Antibody Fv design against UPF0235 protein FD168_329

The starting Fv covered a helix near the C-terminus of UPF0235 protein FD168_329, the loop leading into it, and a neighbouring turn near the N-terminus. The heavy chain lay along the helix, while the light chain met its first residues and the loops. All structures and outcomes here were computed, not measured, so each verdict on binding is a prediction from a modelled interface.

Target sequence: MAFLSSLPDGRSLLAVYVQPRASRNGLICIYDQAVKVALTSPPVDDAANKALVVFFSSFFKIPRQQVILHRGQQSRRKQVIISGLSEEVIRAKILEEIADRDAGHNT

Starting design: VH: QVQLVESGGGVVQPGGSLRLSCAASGFTFRNYASHWVRQVPGKGLEWVAIIFSRGRLKYYADSVQGRFTISRDNSKKTLFLRMNSLRAEDTAVYYCAKDNGYTAAADYWGQGTLVTVSS VL: DIQMTQSPSTLSASVGDRVTITCRASQGISNHLAWYQQKPGKAPKLLIYKASTLESGVPSRFSGSGSGTEFTLTITSLQPEDFATYYCQQYNTRYTFGQGTKVEIK

Here is the predicted structure of the unmutated complex.
């Protein structure tokens, strides 16, 4: 499975590709086996990392402590651990959001 | 008050078809995933299917994959289960249930509707 | 699929007893486990989700613990209304119930 997998303990590992300096935050698409996320933050590593944690905390409606930047602190390709939601819920919310964005942009 | 009411159960021959309905009220139906869960009388619970809030993503238990179809009409606040190629082992009480959102546990259940598959 | 094994299958107890039911997952499920109570002729009732969080309106004598593969439901002082069948359910990857534990009057 491209963008989402399970760790041995059952926590979810999310592959993310960050596009900084966007006009607004949002999930864009599945890109090269990752979820492409647009962020308004500048491309400075710390700012983008903090913005990504805030973005997923808000998107999933979970505390920031349940969003852990696991790898890729210095890269546009990041690995994020999500706690407190099942893999099925995470997949569904991501895929439905991308589908809604595509429907809204096809006019 | 959250309420879920199943209907459409009955007696059907093996190989037959049946369509169950579940009417939802007392919550914003379109915001939640919905489940079907079944129980053979006197036996345990078996998860059957889930449909996510917008109706695009669906999963089925292996025992019903390819024979059952879950669907929803958000404007009418109704959940459906179309059952084809029914078998004796599909005999059960069928419950619809509301997912509680991010935790994915079923927090409200209907009273159930009985499906009997016999010749 | 993730298999859920409950023990015991049947448990005899008296009012006031401490009751413990266990549930084992065939692979790690984090804390994505729920406990349900079911009385004859009734739909299941959610007691606990996220392994240890009590659903609103559930008495505090119920508690849940565990993560990963091993989970317990505890009733600290069994009441007459607690004689029922209890199910665990994983919701990490797909959805699977345990076979149930019937708690009966001794």
């Amino acid at each position: 499975m491209a963008f989402l997998s399970s760790l041995p303990d059952g926590r979810s590992l999310l592959a993310v590709y960050v596009q900084p300096r966007a006009s607004r935050n949002g999930l864009i698409c599945i890109y090269d086996q990752a979820v492409k996320v647009a962020l308004t933050s500048p491309p400075v590593d710390d700012a983008a990392n903090k913005a990504l944690v805030v973005f997923f905390s808000s998107f999933f409606k979970i505390p920031r402590q349940q969003v852990i930047l696991h790898r890729g602190q210095q890269s546009r390709r990041k690995q994020v651990i999500i706690s407190g939601l099942s893999e099925e819920v995470i997949r569904a919310k991501i895929l439905e959001e991308i589908a809604d964005r595509d429907a809204g942009h096809n006019t | 008050q959250v309420q879920l009411v199943e209907s459409g159960g009955g007696v059907v021959q093996p190989g037959g078809s049946l369509r169950l309905s579940c009417a939802a009220s007392g919550f914003t139906f379109r915001n939640y995933a919905s489940h079907w869960v079944r129980q053979v009388p006197g036996k345990g619970l078996e998860w059957v299917a889930i449909i996510f809030s917008r109706g695009r993503l669906k999963y089925y238990a292996d025992s019903v994959q390819g024979r059952f179809t879950i669907s929803r009409d958000n404007s009418k606040k109704t959940l459906f289960l179309r059952m084809n190629s029914l078998r004796a082992e599909d005999t059960a009480v069928y419950y619809c249930a509301k997912d509680n959102g991010y935790t994915a546990a079923a927090d409200y259940w209907g009273q159930g509707t009985l499906v009997t598959v016999s010749s | 699929d993730i298999q859920m094994t409950q023990s015991p299958s049947t448990l005899s107890a008296s009012v006031g007893d401490r009751v413990t039911i266990t549930c084992r997952a065939s692979q790690g499920i984090s804390n994505h486990l729920a406990w349900y109570q079911q009385k004859p002729g009734k739909a299941p009732k959610l007691l606990i989700y996220k392994a240890s969080t009590l659903e609103s309106g559930v008495p505090s004598r119920f508690s849940g613990s565990g993560s990963g593969t091993e989970f317990t439901l505890t009733i600290t002082s069994l009441q007459p209304e607690d004689f029922a069948t209890y199910y665990c359910q994983q919701y990490n990857t797909r959805y699977t119930f345990g076979q149930g534990t019937k708690v009966e009057i001794k």

Numbering is sequential along each chain and follows no antibody scheme. Binder residues are marked heavy or light, and unmarked residues belong to the target. Each trial was made on, and compared with, the incumbent, the best design up to that point.

1. Heavy Y102→S/light Y95→I replaced a CDR-H3 tyrosine resting on K93 and a CDR-L3 tyrosine grazing E88. With these mutations, the model suggested, the binder might well bind less avidly, so the starting design stayed. No reliable pose emerged, leaving no contacts to explain the loss or assign it to either mutation.

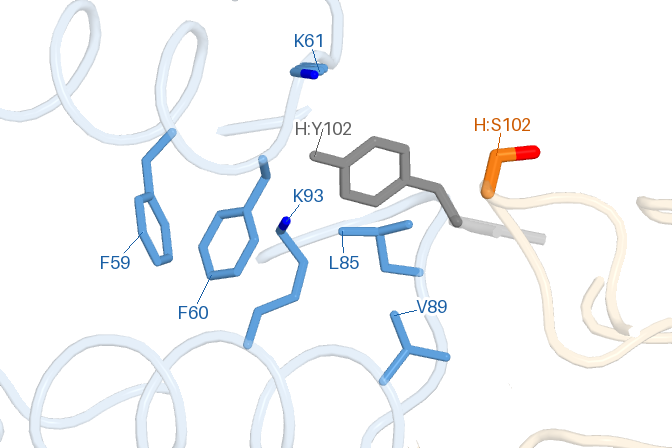
Heavy Y102→S, with the old side chain in gray, the new one in orange, and target residues including L85, V89 and K93 in blue. Each close-up shows one of several predicted models, with close polar atoms joined by dashes; the text counts only contacts that most of the models share.

2. Heavy S53→Y/light Y95→F changed a CDR-H2 serine that only brushed E96, along with the tyrosine beside E88. The pair amounted to a large predicted upgrade to binding and became the incumbent. Heavy Y53 lay against A92, K93 and E96, and the backbone of heavy G55 and heavy R56 gained hydrogen bonds to E96. Light F95 made no lasting contact. The new ring's coverage of the helix was the likelier cause, though neither mutation was tested alone.

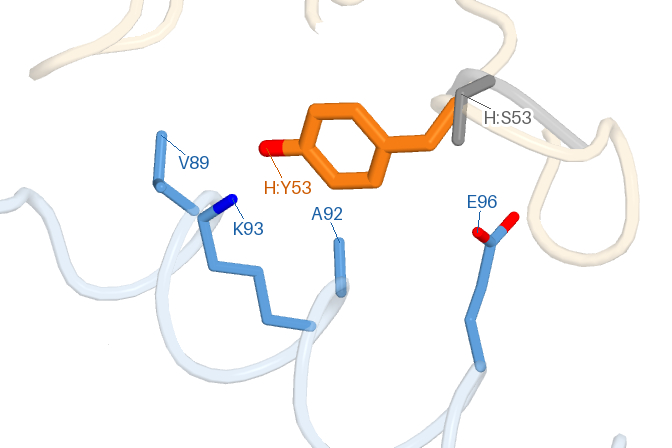
Heavy S53→Y with target V89, A92, K93 and E96.

3. Heavy L57→W enlarged a residue that sat on A92 and hydrogen-bonded to E96 through its backbone. The mutation weakened predicted affinity and was dropped. The tryptophan lay on L95 and E96 instead, while heavy R54 and heavy G55 lost hydrogen bonds to E96. The bulky indole probably disturbed the seating of CDR-H2.

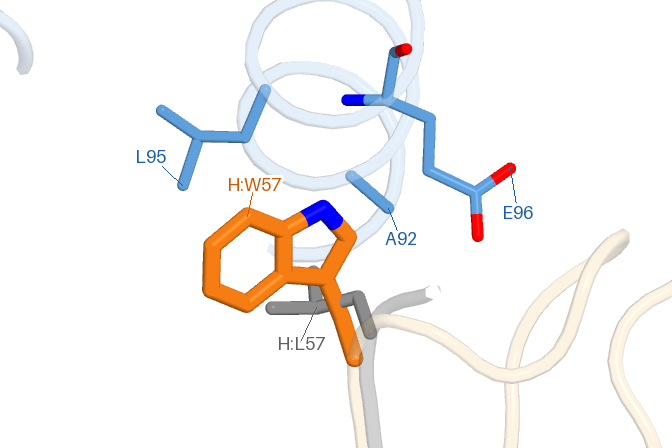
Heavy L57→W with target A92, L95 and E96.

4. Heavy R56→V/light S30→A removed an arginine that touched E96 and A99 and formed a salt bridge with D100, and a CDR-L1 serine hydrogen-bonded to the backbone of L7 and G10. The model flagged the pair as probably tighter than the incumbent, and both mutations were carried forward. Heavy V56 settled on L95 and E96, heavy F52 gained E88 and V89, and light A30 only skimmed L7, P8 and G10. Better nonpolar packing or an easier fit at the turn may have outweighed the lost polar contacts.

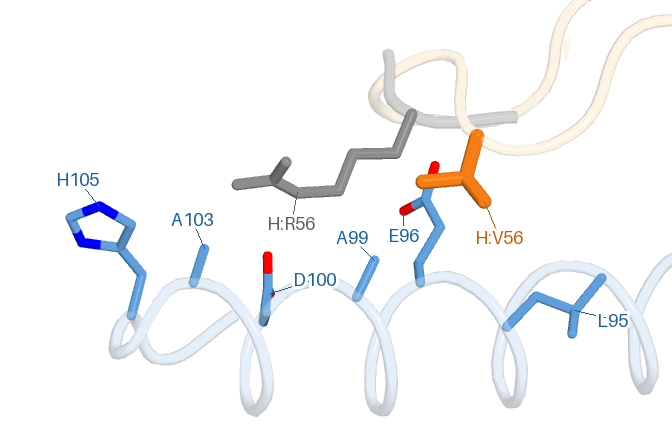
Heavy R56→V with target residues including L95, E96, A99 and D100.

5. Heavy R54→H/heavy T103→Q altered an arginine that formed salt bridges with E96 and D100, and a CDR-H3 threonine whose backbone hydrogen-bonded to S86. With this pair, the binder was predicted to bind far less avidly, and the incumbent stood. The variant could not be placed with confidence, so the structural cause and each mutation's share remained unknown.

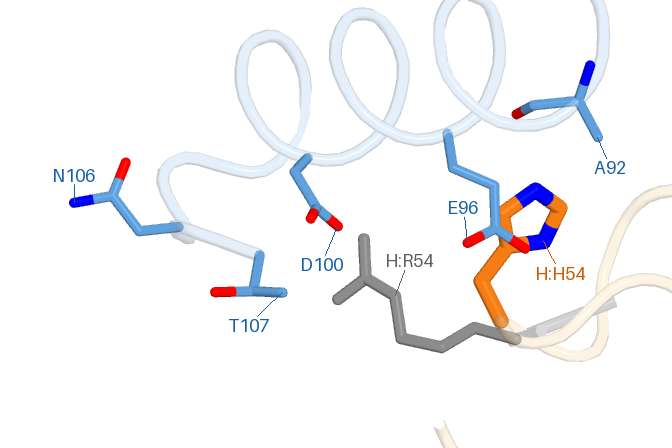
Heavy R54→H, laid onto the earlier design's pose, with target residues including E96, D100 and T107.

6. Heavy G55→F added a ring at a glycine whose backbone hydrogen-bonded to E96. This counted as a downgrade to computed binding and was not kept. The phenylalanine hardly reached E96, its backbone bond was gone, and heavy R54 lost its bond to the E96 backbone. The loop probably relied on a conformation that glycine adopts more easily.

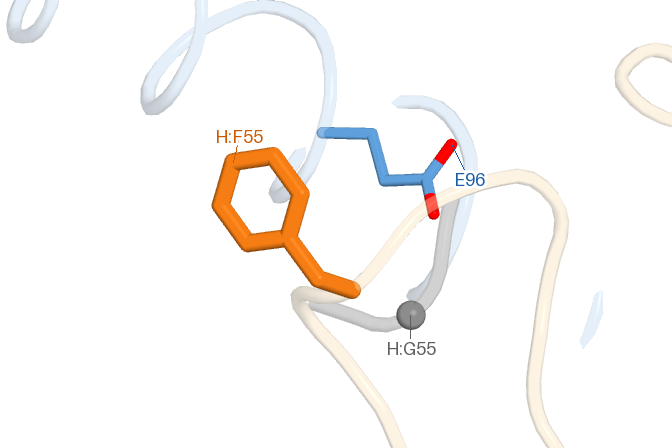
Heavy G55→F with target E96.

7. Heavy Y59→L replaced a tyrosine that both leaned on E88 and hydrogen-bonded to it. The mutation improved predicted affinity and joined the incumbent. Leucine kept the packing without the hydrogen bond. Across the interface, light A30 gained a backbone bond with D9 and contact with G10, and light H32 bonded to the L85 backbone. The shorter side chain may have let the light chain seat better.

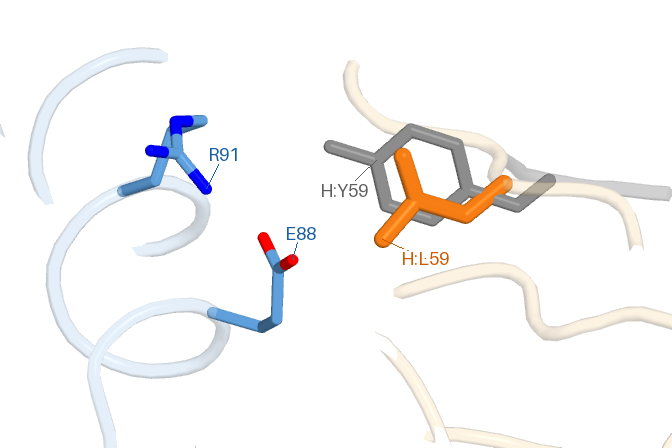
Heavy Y59→L with target E88 and R91.

8. Heavy V56→R restored arginine where valine touched L95, E96 and A99. The model flagged it as probably indistinguishable from the incumbent, so valine stayed. Arginine made the same contacts, including the backbone bond to E96, without recovering the D100 salt bridge. This hinted that light S30→A had mattered more in trial 4, although the background had since changed.

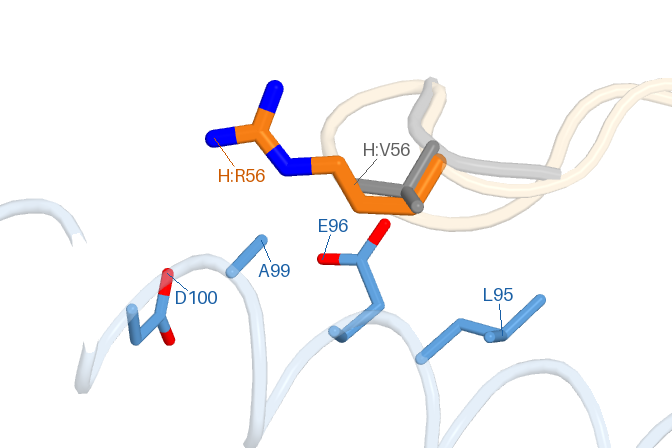
Heavy V56→R with target L95, E96, A99 and D100.

9. Heavy Y102→N/light F95→M exchanged a tyrosine now only glancing off L85, S86 and V89, and a phenylalanine that had come to rest on E88. With these mutations, the binder was expected to bind much as before, and neither was adopted. Asparagine lay against L85 and methionine kept the E88 contact. Neither position appeared to need an aromatic ring in this background.

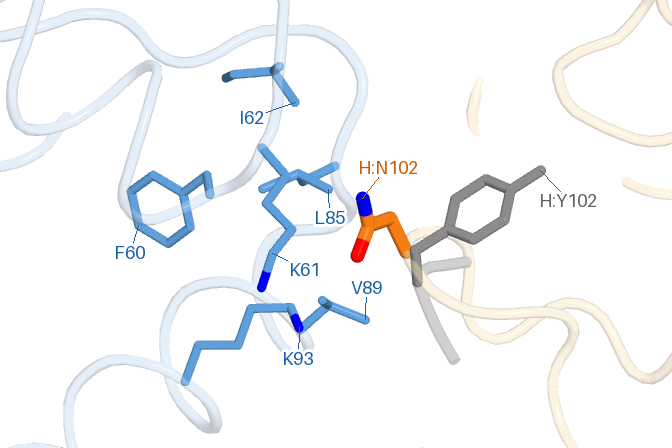
Heavy Y102→N with target residues including L85, V89 and K93.

10. Light N92→Q lengthened a CDR-L3 asparagine whose side chain hydrogen-bonded to the backbone of G10 and E87, and whose own backbone paired with that of E87 and E88. It came out as a predicted downgrade to binding and was set aside. Glutamine lost those bonds and merely brushed S6, E87 and E88. The extra methylene probably carried the amide past backbone partners that could not move to follow it.

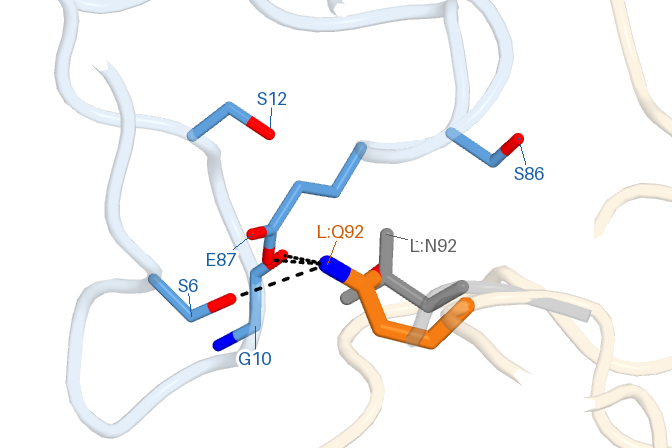
Light N92→Q with target residues including S6, G10 and E87.

11. Heavy R54→S/heavy L57→V shortened the arginine that lay on E96 and paired with D100, and the leucine touching R91 and A92. The pair left predicted affinity about as it was, and the incumbent remained. Serine lost the salt bridge but hydrogen-bonded to E96 through both side chain and backbone, while valine met A92 and L95. The salt bridge seemed dispensable, though the new contacts could have compensated.

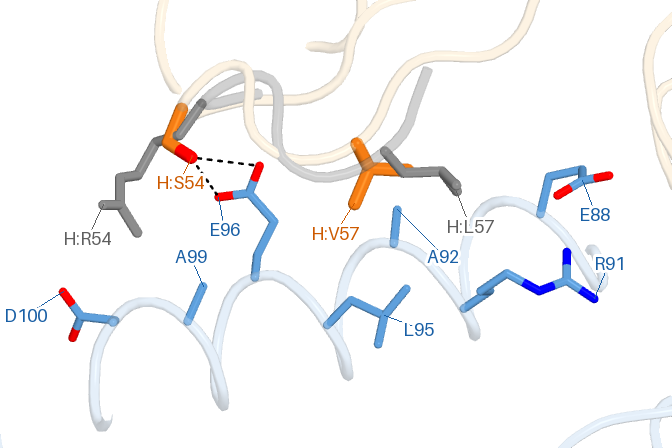
Heavy R54→S/heavy L57→V with target residues including A92, L95, E96 and D100.

12. Heavy L57→A/heavy Y102→W trimmed the leucine on R91 and A92 and enlarged the tyrosine loosely adjoining L85, S86 and V89. The prediction marked the pair as probably no different from the incumbent, which was retained. Alanine still reached A92 and made a backbone bond to E96, while tryptophan stayed at the fringe of L85 and V89. A small side chain apparently sufficed at heavy position 57.

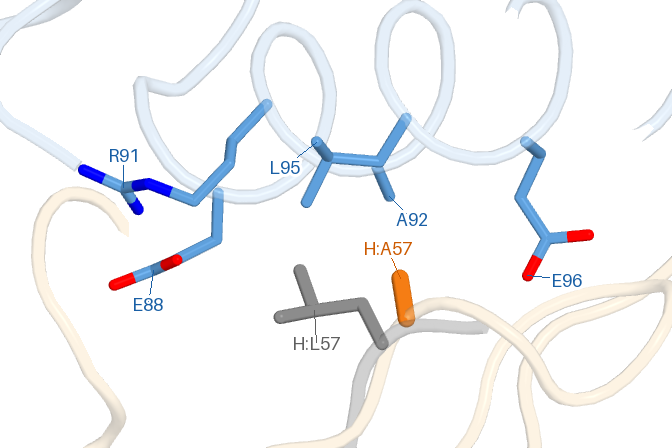
Heavy L57→A with target residues including R91, A92 and E96.

13. Heavy R54→N changed, this time on its own, the arginine that contacted E96 and formed a salt bridge with D100. With asparagine, the modelled binder might well bind just as before, and arginine was left in place. Only the backbone hydrogen bond to E96 survived, which suggested that the arginine's charge and reach added little. Exposed salt bridges often barely repay the cost of shedding water.

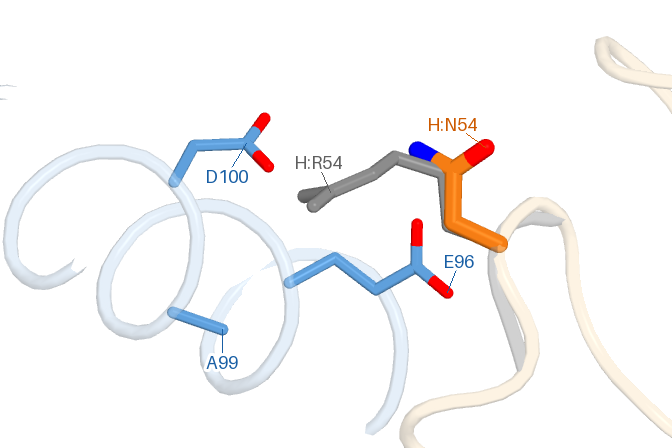
Heavy R54→N with target E96, A99 and D100.

14. Light G28→F put a ring on a CDR-L1 glycine that shared a backbone hydrogen bond with P8. The result was a large downgrade to predicted binding, and glycine stayed. Phenylalanine pressed against L7 and P8, but the backbone bond disappeared, light A30 lost its hold on D9 and G10, and heavy L59 came off E88. The added bulk probably shifted the Fv at a cost the new packing could not repay.

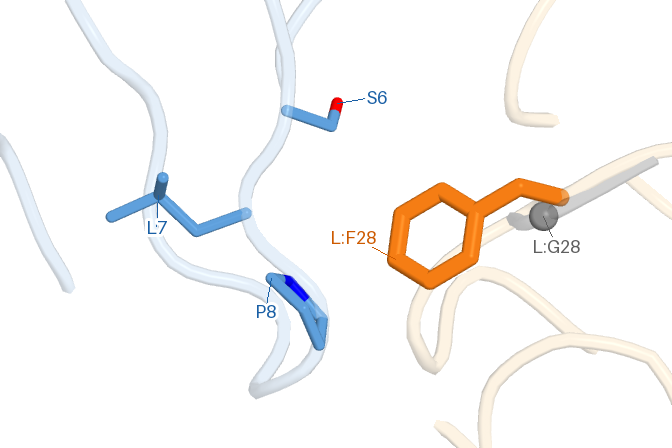
Light G28→F, with the old binder laid onto the new pose, beside target S6, L7 and P8.

15. Light A30→Q extended an alanine that sat on G10 and made a backbone hydrogen bond with D9. The mutation sharply weakened computed affinity and was discarded. Glutamine hydrogen-bonded to S6 and the backbone of L7 and G10, but the D9 bond went, as did bonds from light H32 to L85 and from light N92 to E87 and E88. The long side chain seemed to win its contacts by displacing more valuable ones.

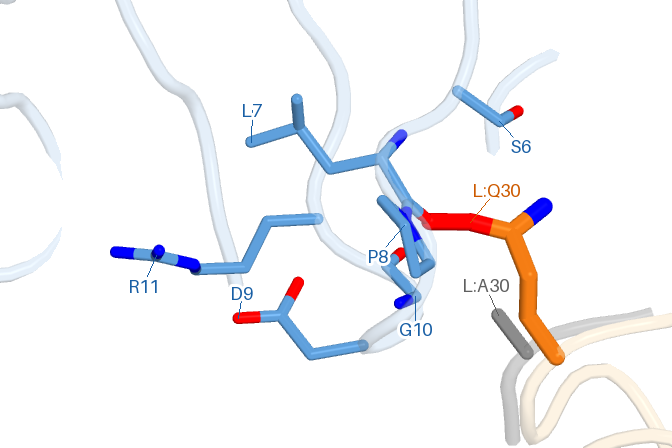
Light A30→Q, with the old binder laid onto the new pose, beside target S6 through R11.

16. Heavy F52→H swapped the CDR-H2 ring spanning E88, V89 and A92 for a smaller, more polar one. The model flagged it as probably far looser than the incumbent, and it went no further. Histidine retained only A92, while heavy Y53 lost A92, heavy V56 lost L95, and heavy G55 lost its bond to E96. Phenylalanine likely served as a hydrophobic anchor that positioned the rest of the loop.

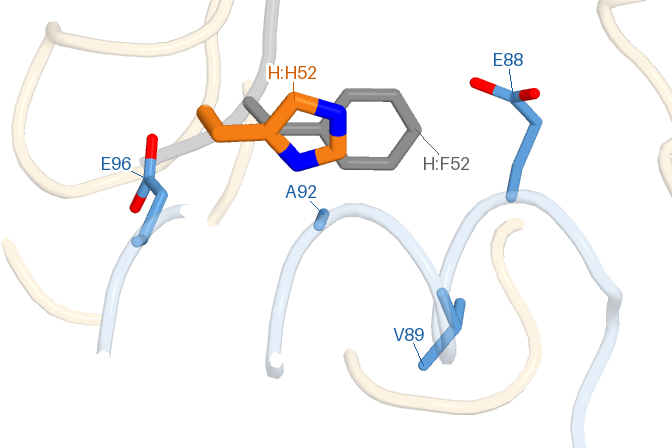
Heavy F52→H with target E88, V89, A92 and E96.

17. Heavy R54→K/heavy V56→R replaced the arginine on E96 and D100 and the valine on L95, E96 and A99. With both mutations, the binder was predicted to bind about as avidly as before, and the incumbent held. Each new residue reproduced its predecessor's contacts, with lysine keeping the D100 salt bridge. Extra positive charge apparently offered nothing, even beside this acidic stretch of helix.

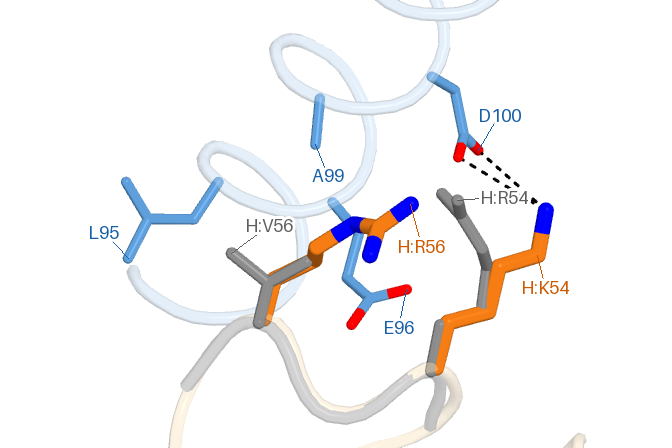
Heavy R54→K/heavy V56→R with target L95, E96, A99 and D100.

The best design overall was the incumbent from trial 7, which carried heavy S53→Y/heavy R56→V/heavy Y59→L and light S30→A/light Y95→F. It was predicted to bind far better than the starting design, and its interface was modelled with confidence.

Final design: VH: QVQLVESGGGVVQPGGSLRLSCAASGFTFRNYASHWVRQVPGKGLEWVAIIFYRGVLKLYADSVQGRFTISRDNSKKTLFLRMNSLRAEDTAVYYCAKDNGYTAAADYWGQGTLVTVSS VL: DIQMTQSPSTLSASVGDRVTITCRASQGIANHLAWYQQKPGKAPKLLIYKASTLESGVPSRFSGSGSGTEFTLTITSLQPEDFATYYCQQYNTRFTFGQGTKVEIK

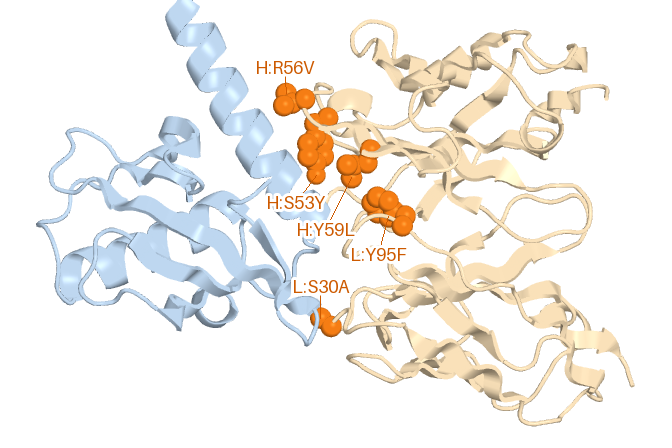
The whole final complex, with the target in pale blue, the binder in pale orange, and side chains that differ from the start as orange spheres.

Along the target's helix, the predictions favored aromatic packing supported by backbone hydrogen bonds to E96. Heavy F52 on E88, V89 and A92 was the clearest anchor, and heavy Y53 on A92 and E96 arrived as part of the pair that gave the largest gain. Glycine was preferred to phenylalanine at heavy position 55, and leucine to tyrosine at heavy position 59. Heavy position 54 accepted arginine, lysine, serine or asparagine, heavy position 56 valine or arginine, and heavy position 57 leucine or, in paired mutations, smaller aliphatic residues. A salt bridge to D100 appeared optional.

At the target's loops and the start of its helix, the predictions favored a close fit to the backbone: glycine at light position 28 and alanine at light position 30 against P8 through G10, and the short amide of light N92 at G10 and E87. Light H32, light Y91, light T93 and light R94 added hydrogen bonds along L85 through E88 but were never varied. The predictions went against bulk at light positions 28 and 30 and heavy positions 55 and 57, a longer amide at light position 92, and histidine at heavy position 52. They also disfavored heavy R54→H/heavy T103→Q and heavy Y102→S/light Y95→I, pairs whose members were never tested separately.